The target is an RNA methyltransferase from Xanthomonadaceae.

Target sequence: MSVSQRIRFVLVGTQHPGNIGAAARAMKTMGVSRLVLVAPERALDEDAYRRSAGAEDVLSQAPIFATLGEAVADCTLVIGCTARARRVALEELLPDEGAQRALAKAGEPAEVAFVFGRERTGLTNDELQLCHAADHNASDAESSSHTLAAAVQEVAYEVR

Starting binder sequence: GMGISEILKIAYDLIKKYAETGDEKAKQELIKLMRENPKYANPIYNQVNYLLKDPRDKEILEKIYEEAQQ

Modelled complex:
Amino acid sequence: MSVSQRIRFVLVGTQHPGNIGAAARAMKTMGVSRLVLVAPERALDEDAYRRSAGAEDVLSQAPIFATLGEAVADCTLVIGCTARARRVALEELLPDEGAQRALAKAGEPAEVAFVFGRERTGLTNDELQLCHAADHNASDAESSSHTLAAAVQEVAYEVR
Amino acid sequence: GMGISEILKIAYDLIKKYAETGDEKAKQELIKLMRENPKYANPIYNQVNYLLKDPRDKEILEKIYEEAQQ
């Protein structure tokens, strides 16, 4: 089993199902397929499937949890992907350090999660407290012009 | 064919009818819906399970999903 198969991408509170579809497409393009949903605001719809084009299997297999804690309960490394620096006891990683850690950790018999928050508001402080480290994507991750799917694509590219 | 949004509405209504009334016809229709739409069987289970509030309804859905896979 490849190391990337022990890495999961977790989307928390996603507001628009089309963004879940676009994220699934970005993941599959980079060879990662383990999508997990936490408390999405809306059910998957035709727009999600349309935007997933070629990655419908990633969407169809994605489990849904009510809380982030449930979604990452079996993970030994949880990396919060956030544009904002937080003063909660999180180690901040350079753009490629999260991917390097995930690949090293997943080479052990362990599960690793990259966690992404809501399109505009990101992860809450309570959700970040469940993370062991924070991953700040390139400078565009700090701006409102960066989409959820683009952030997912950047992290997926680094772990492939 | 039906889109995922319509399929999810039908599936939710069928599981609620079965859970509330014991209507075996509703159960069989839900199994048929999953079997006739195999690419959506898993998302029917995951999405409807998430929408159901009562753990007893979730348990019933899980058993129906398992039966539909046989």

All structures and binding effects described here are computed predictions, not experimental measurements.

## Variant 1: S5→A

S5, in the binder's first helix, hydrogen-bonds to target E46 through both its backbone and its side chain. If the binder undergoes S5→A, its complex with the target is predicted to form less readily. The starting design remains the reference, the best design so far on which each variant is built.

The variant cannot be placed reliably on the target. Alanine has no hydroxyl, so the likely cost is the side-chain hydrogen bond to the E46 carboxylate.

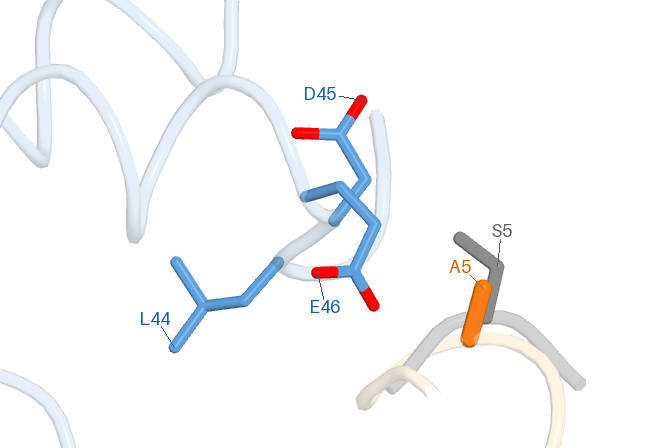
S5→A beside target L44, D45 and E46, with the old side chain in gray, the new one in orange and target residues in blue. Only one of the repeated predictions is pictured each time, with dashes for its possible hydrogen bonds; some don't hold up in repeat predictions, and the text doesn't count them.

## Variant 2: I4→T/E6→D/P43→L

Binder I4 lies against target D45, E46 and Y49 and makes a backbone hydrogen bond to E46. Binder E6 grazes that same glutamate, and P43, in the third helix, rests on target S60. The predicted effect of I4→T/E6→D/P43→L on binding, judged against the reference, is a large reduction.

No dependable bound structure emerges. A polar threonine may suit the ring of target Y49 less well than isoleucine, but the three changes cannot be separated.

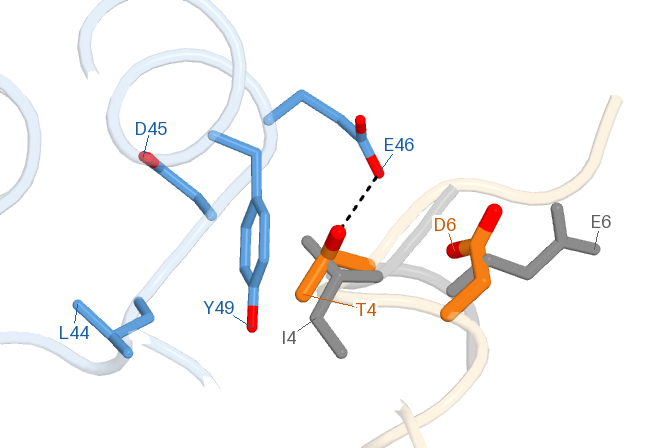
I4→T and E6→D with target L44, D45, E46 and Y49.

## Variant 3: I4→Y/P43→S/Y50→M

Binder I4 contacts target D45, E46 and Y49, and P43 meets target S60. Binder Y50, further along the third helix, covers a largely nonpolar patch of target A39, P40, I64, F65 and A66. When I4→Y/P43→S/Y50→M is introduced into the reference, modelled binding is greatly weakened.

The new contacts are too uncertain to describe. Extra bulk at position 4 and the loss of a flat ring at position 50 are both plausible causes.

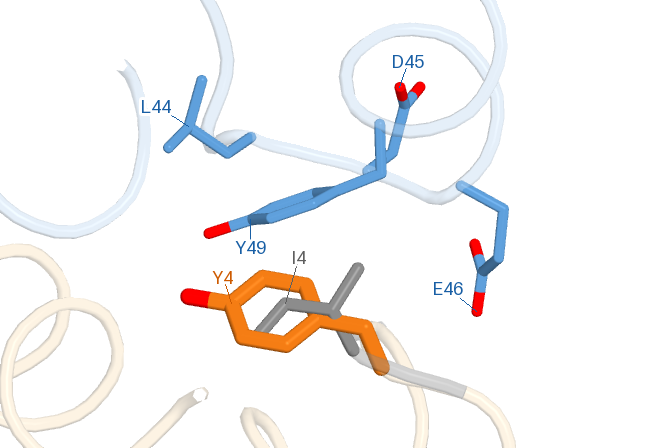
I4→Y, with the variant laid onto the reference pose, near target L44, D45, E46 and Y49.

## Variant 4: E6→Q

Binder E6 makes only marginal contact with target E46. With E6→Q, the complex is expected to form about as readily as before, and the change is not kept.

Q6 has no lasting contact with the target. Removing a negative charge near another glutamate might relieve repulsion, but this side chain seems too peripheral for that to matter.

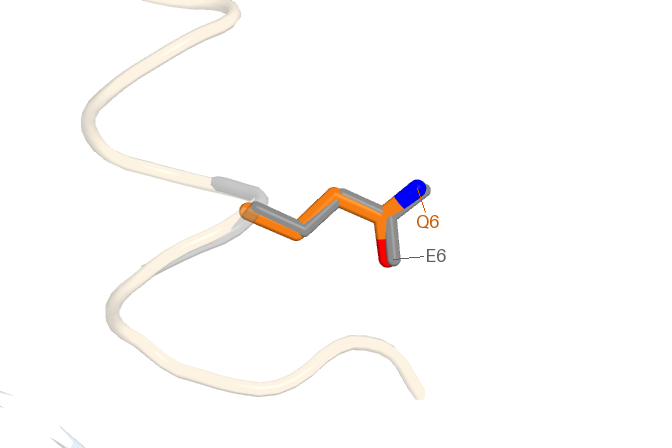
E6→Q, with no target residue close enough to be drawn.

## Variant 5: K39→E/Y40→I/Y50→W

In the binder's third helix, the backbone of K39 hydrogen-bonds to target S60, Y40 leans on target Y49, and Y50 covers the patch around target I64. The computed effect of K39→E/Y40→I/Y50→W is a large loss of binding relative to the reference.

The binder finds no well-defined position. Isoleucine may not reach target Y49, and tryptophan may be too large for the patch, though no change is tested alone here.

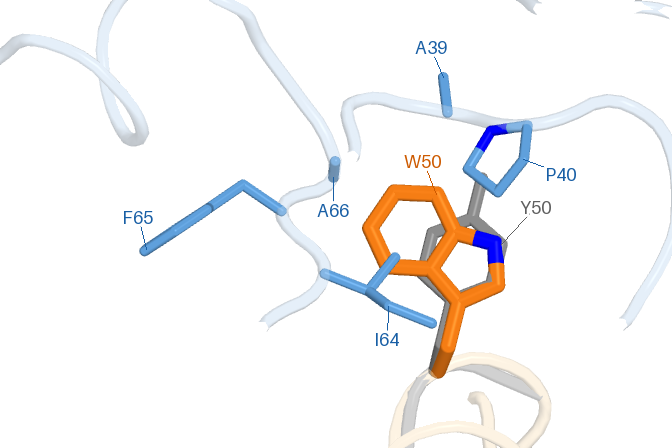
Y50→W, with the variant laid onto the reference pose, against target A39, P40, I64, F65 and A66.

## Variant 6: G3→D

Binder G3 sits in the loop before the first helix and just brushes target E46. When G3→D is introduced into the reference, predicted binding is weakened.

The bound arrangement is uncertain. Aspartate would bring a negative charge near target E46, so repulsion is a reasonable explanation, as is the loss of glycine's backbone freedom.

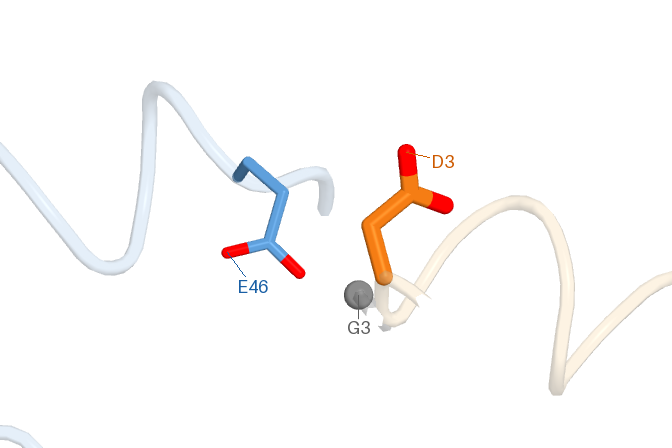
G3→D next to target E46.

## Variant 7: P43→Y

Binder P43 rests against target S60. If the binder undergoes P43→Y, the complex is predicted to form more readily, and this variant becomes the reference.

Y43 contacts both L44 and S60 of the target, hydrogen-bonds to the L44 backbone, and forms a backbone-to-backbone hydrogen bond with S60. Tyrosine probably helps in two ways: its long side chain reaches L44, and it has the backbone NH that proline lacks. These gains appear to outweigh the contacts lost between binder Q47 and target L44 and between binder Y50 and target P40.

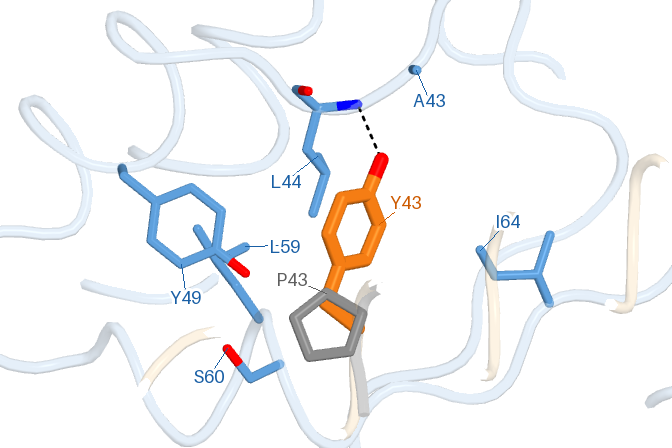
P43→Y among target A43, L44, Y49, L59, S60 and I64.

## Variant 8: L8→V

Binder L8, in the first helix, lightly touches target A43 and L44. Judged against the new reference, L8→V brings a large reduction in predicted binding.

No trustworthy complex is obtained, and leucine's faint contacts do not explain so large a loss. Valine is shorter and less favorable in a helix, so it may disturb the binder's own packing.

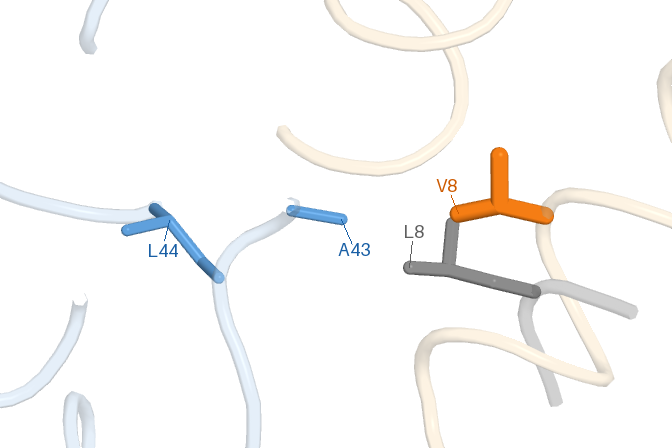
L8→V near target A43 and L44.

## Variant 9: L8→V/Q47→M/Y50→W

In the reference, binder L8 skims target A43 and L44, Q47 sits against target A43 and I64, and Y50 lies on target I64, F65 and A66. When L8→V/Q47→M/Y50→W is introduced, modelled binding is much weaker.

The binder's placement is again unresolved. L8→V is very damaging by itself, so this result says little about the other two changes.

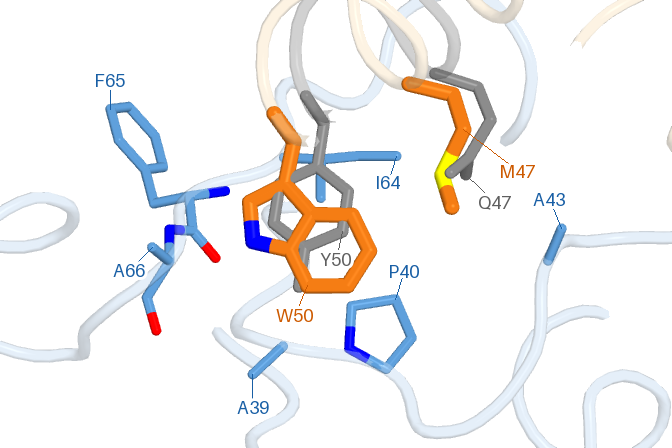
Y50→W and Q47→M with target A39, P40, A43, I64, F65 and A66.

## Variant 10: I4→V/L8→Y/Y50→F

Binder I4 meets target D45, E46 and Y49, L8 only just reaches target A43 and L44, and Y50 covers target I64, F65 and A66. With I4→V/L8→Y/Y50→F, the complex is expected to form more readily. All three changes pass into the reference.

V4 keeps the contacts and backbone hydrogen bond of isoleucine. Y8 settles against target A43, and F50 holds the same patch while adding target A39. The longer reach at position 8 is a plausible source of the gain, but no single change can be credited.

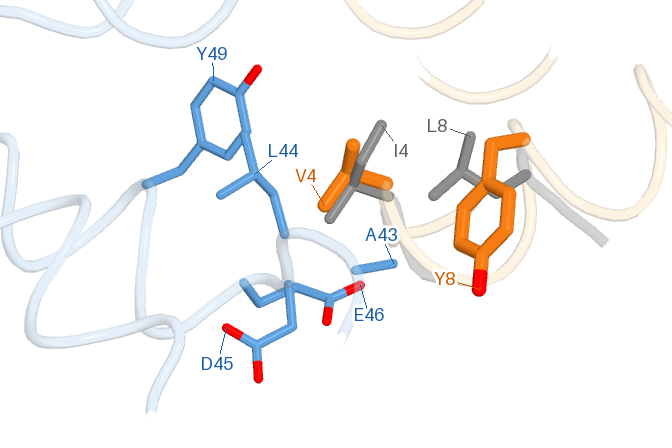
I4→V and L8→Y with target A43, L44, D45, E46 and Y49.

## Variant 11: F50→L

Binder F50 lies across target A39, I64, F65 and A66. The predicted effect of F50→L, compared with the reference, is a large reduction in binding.

The variant has no reliable docked structure. Leucine is also hydrophobic, so nonpolar character alone seems insufficient, and the patch probably needs the broad face of an aromatic ring.

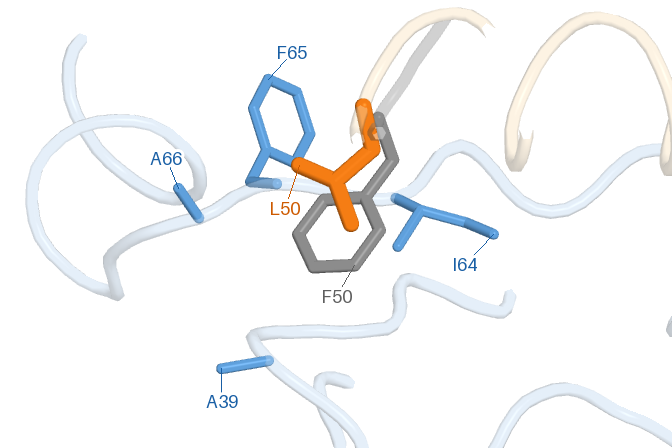
F50→L against target A39, I64, F65 and A66.

## Variant 12: V4→Y

Binder V4 nestles against target D45, E46 and Y49. When V4→Y is introduced into the reference, computed binding is greatly weakened.

Y4 keeps the backbone hydrogen bond to target E46 and the contact with Y49, but no longer fits against D45 and E46. Binder Y43 gains contact with target Y49 while binder Y40 loses it. The hydrogen bond from binder K39 to target S60 and the contact of binder Q47 with target I64 also disappear. The ring appears too bulky for this site, shifting the rest of the interface.

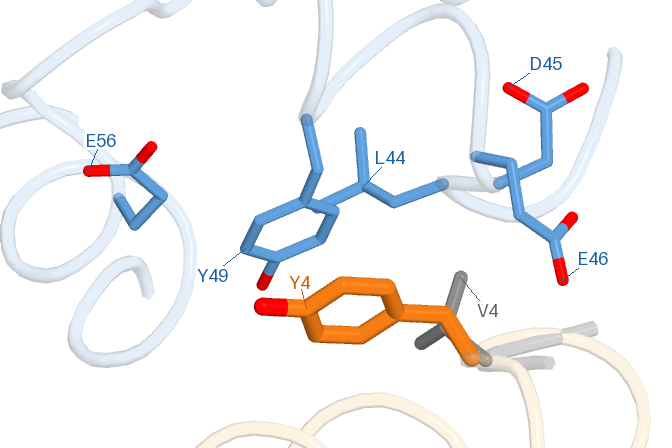
V4→Y with target L44, D45, E46, Y49 and E56.

## Variant 13: F50→Y

Binder F50 contacts target A39, I64, F65 and A66, and F50→Y restores the starting residue. With this change the complex is predicted to form more readily, and the variant becomes the reference.

Y50 stays on target I64, F65 and A66 but leaves A39, and binder N42 gains contact with target Q61. The hydroxyl shows no hydrogen bond to the target, so the contacts do not clearly explain the improvement. The result suggests that variant 10 owes its gain to I4→V, L8→Y or both.

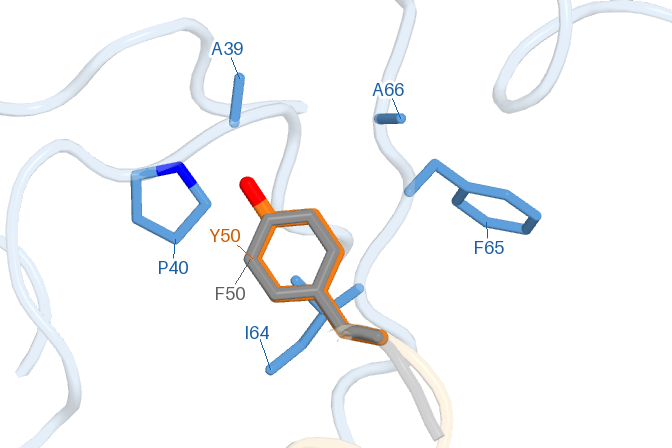
F50→Y against target A39, P40, I64, F65 and A66.

## Variant 14: N42→K

Binder N42, in the third helix, touches target S60 and Q61. The effect of N42→K on modelled binding is about neutral, so the reference keeps asparagine.

K42 touches the same residues, and binder Q47 picks up target A43. The contact at position 42 apparently does not depend on an amide or benefit from a positive charge.

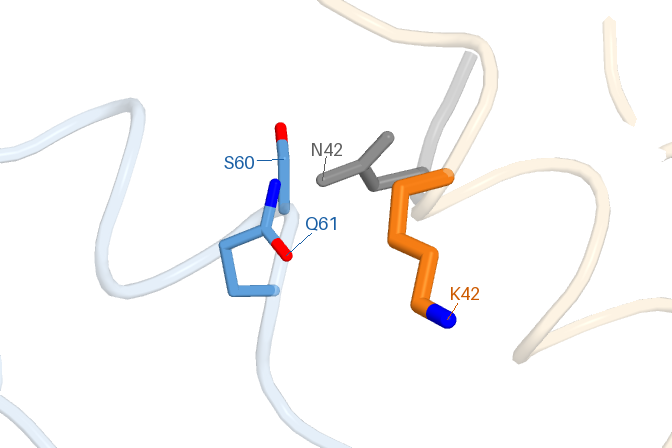
N42→K beside target S60 and Q61.

## Variant 15: Y8→N/Y40→L/Y43→A

Binder Y8 rests on target A43, Y40 leans on target Y49, and Y43 bridges target L44 and S60. When Y8→N/Y40→L/Y43→A is introduced into the reference, predicted binding falls sharply.

N8 merely grazes target L44, while L40 still meets target Y49. Binder A43 retains its contact and backbone bond with target S60 but loses L44. Nearby, binder K39 and N42 lose their hold on S60. New interactions, including a hydrogen bond from N42 to target Q61, do not compensate. Removing three rings probably leaves too little surface against the target, though each one's share is unknown.

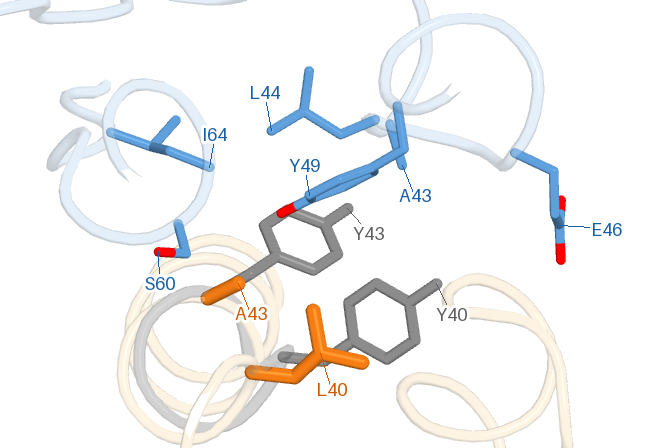
Y43→A and Y40→L with target A43, L44, E46, Y49, S60 and I64.

## Variant 16: G3→L/Y40→K/Y43→A

Binder G3 brushes target E46, Y40 contacts target Y49, and Y43 spans target L44 and S60. If the binder undergoes G3→L/Y40→K/Y43→A, the complex is expected to form far less readily.

L3 now lies against target E46, but K40 finds no stable partner and binder A43 holds only target S60. Binder K39 and N42 let go of S60, and Q47 trades target I64 for target A43. The lost tyrosine contacts are the likeliest cause, although the changes are not separated.

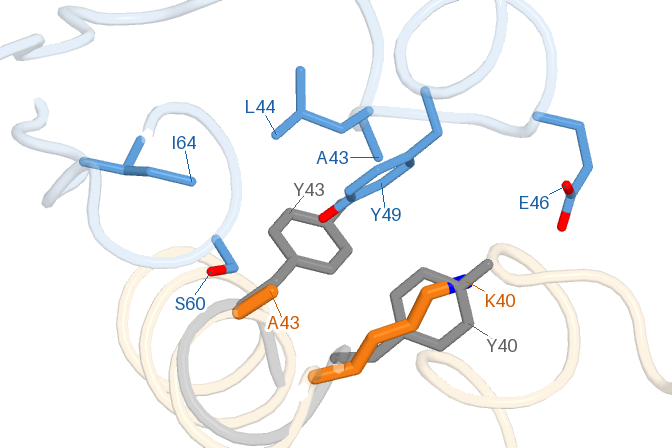
Y43→A and Y40→K with target A43, L44, E46, Y49, S60 and I64.

## Variant 17: Y40→V

Binder Y40 sits against target Y49. The computed effect of Y40→V on binding, judged against the reference, is a large reduction.

V40 loses target Y49 and makes only glancing contact with S60. Binder N42 loses target Q61, while binder Q47 gains target A43. This single change points to the tyrosine pair as an important contact that valine is too short to replace. Valine's low helix propensity may add to the cost.

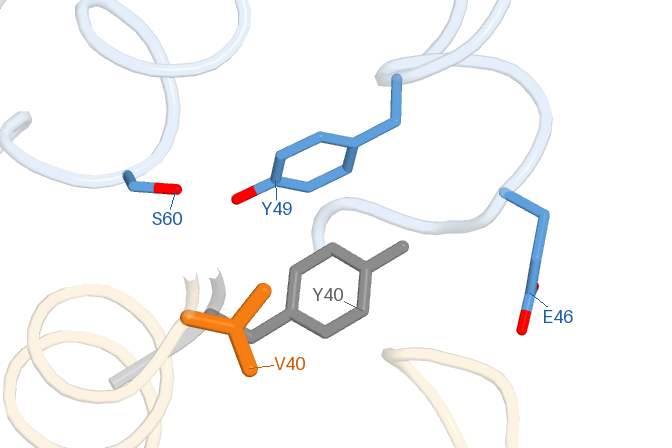
Y40→V near target E46, Y49 and S60.

## Variant 18: K39→L

Binder K39 hydrogen-bonds to target S60 through its backbone. When K39→L is introduced into the reference, predicted binding is left essentially unchanged, and lysine stays.

L39 preserves that bond and adds a contact with target E56. Because the bond belongs to the main chain, the identity of the side chain probably matters little.

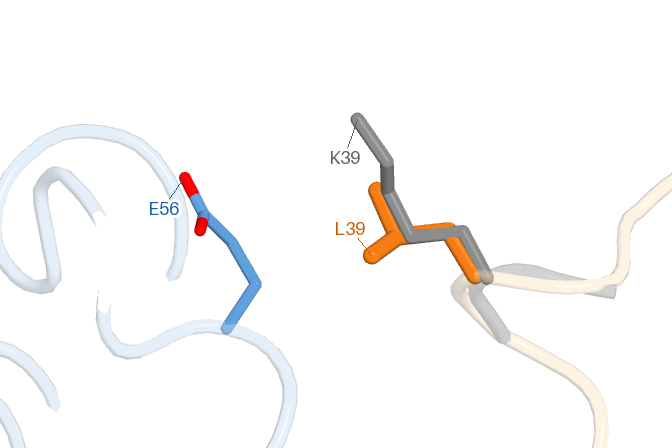
K39→L beside target E56.

## Variant 19: G3→A/Y8→F/Y50→I

Binder G3 lies at the edge of target E46, Y8 meets target A43, and Y50 covers target I64, F65 and A66. With G3→A/Y8→F/Y50→I, the complex is predicted to form far less readily, and the reference stands.

The bound geometry is too uncertain to assign contacts. Loss of the ring at position 50 would fit the result for F50→L, but the other changes may contribute.

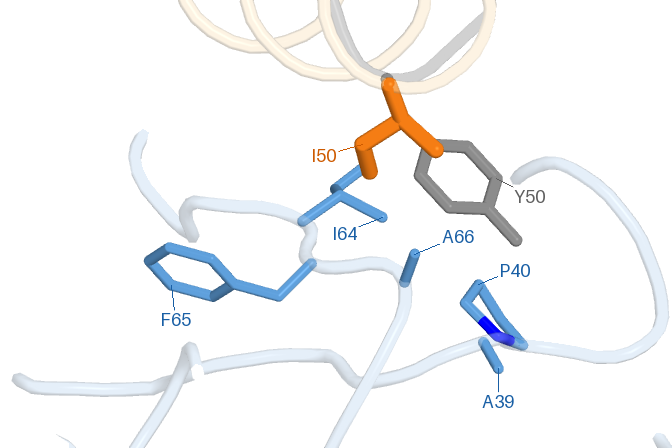
Y50→I, with the variant laid onto the reference pose, against target A39, P40, I64, F65 and A66.

## The resulting design

The best design is variant 13, which differs from the start by I4→V/L8→Y/P43→Y. Its predicted binding is far better than that of the starting design, and its interface is modelled with confidence.

Final binder sequence: GMGVSEIYKIAYDLIKKYAETGDEKAKQELIKLMRENPKYANYIYNQVNYLLKDPRDKEILEKIYEEAQQ

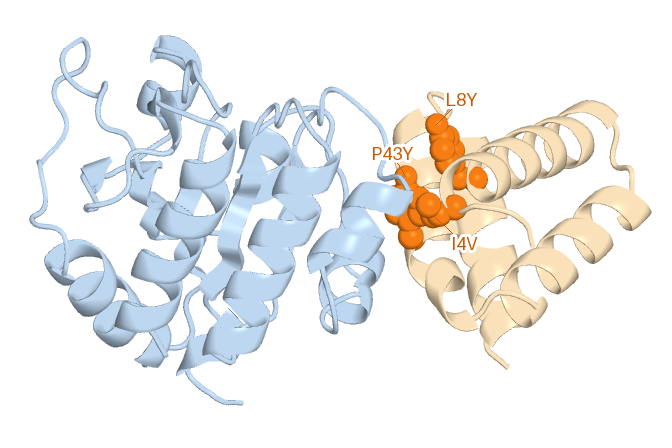
The whole final complex, with the target in pale blue, the binder in pale orange and the side chains that differ from the start as orange spheres.

## What the target wants from a binder

The predictions favor tyrosines along the binder's third helix. Y40 meets target Y49, Y43 links target L44 and S60 through packing and hydrogen bonds, and Y50 covers target I64, F65 and A66. At position 50, tyrosine is preferred to phenylalanine, and phenylalanine strongly to leucine. Tryptophan appears only alongside other changes, in variants that fare poorly. Between these rings, binder N46 hydrogen-bonds to the target backbone at S60 and A62, and both N46 and Q47 contact target I64, though neither is tested alone.

In the first helix, the predictions favor a compact hydrophobic residue, valine or isoleucine, at position 4 against target D45, E46 and Y49. Serine is preferred to alanine at position 5, at least in the starting design. Position 8, near target A43, suits a larger side chain such as tyrosine or leucine. Binder positions 6, 39 and 42 each tolerate the one change tried there alone.

The changes to avoid, according to the predictions, are aspartate at binder position 3 near target E46, a bulky ring at position 4, valine at position 8 or 40, and loss of the aromatic ring at position 40, 43 or 50.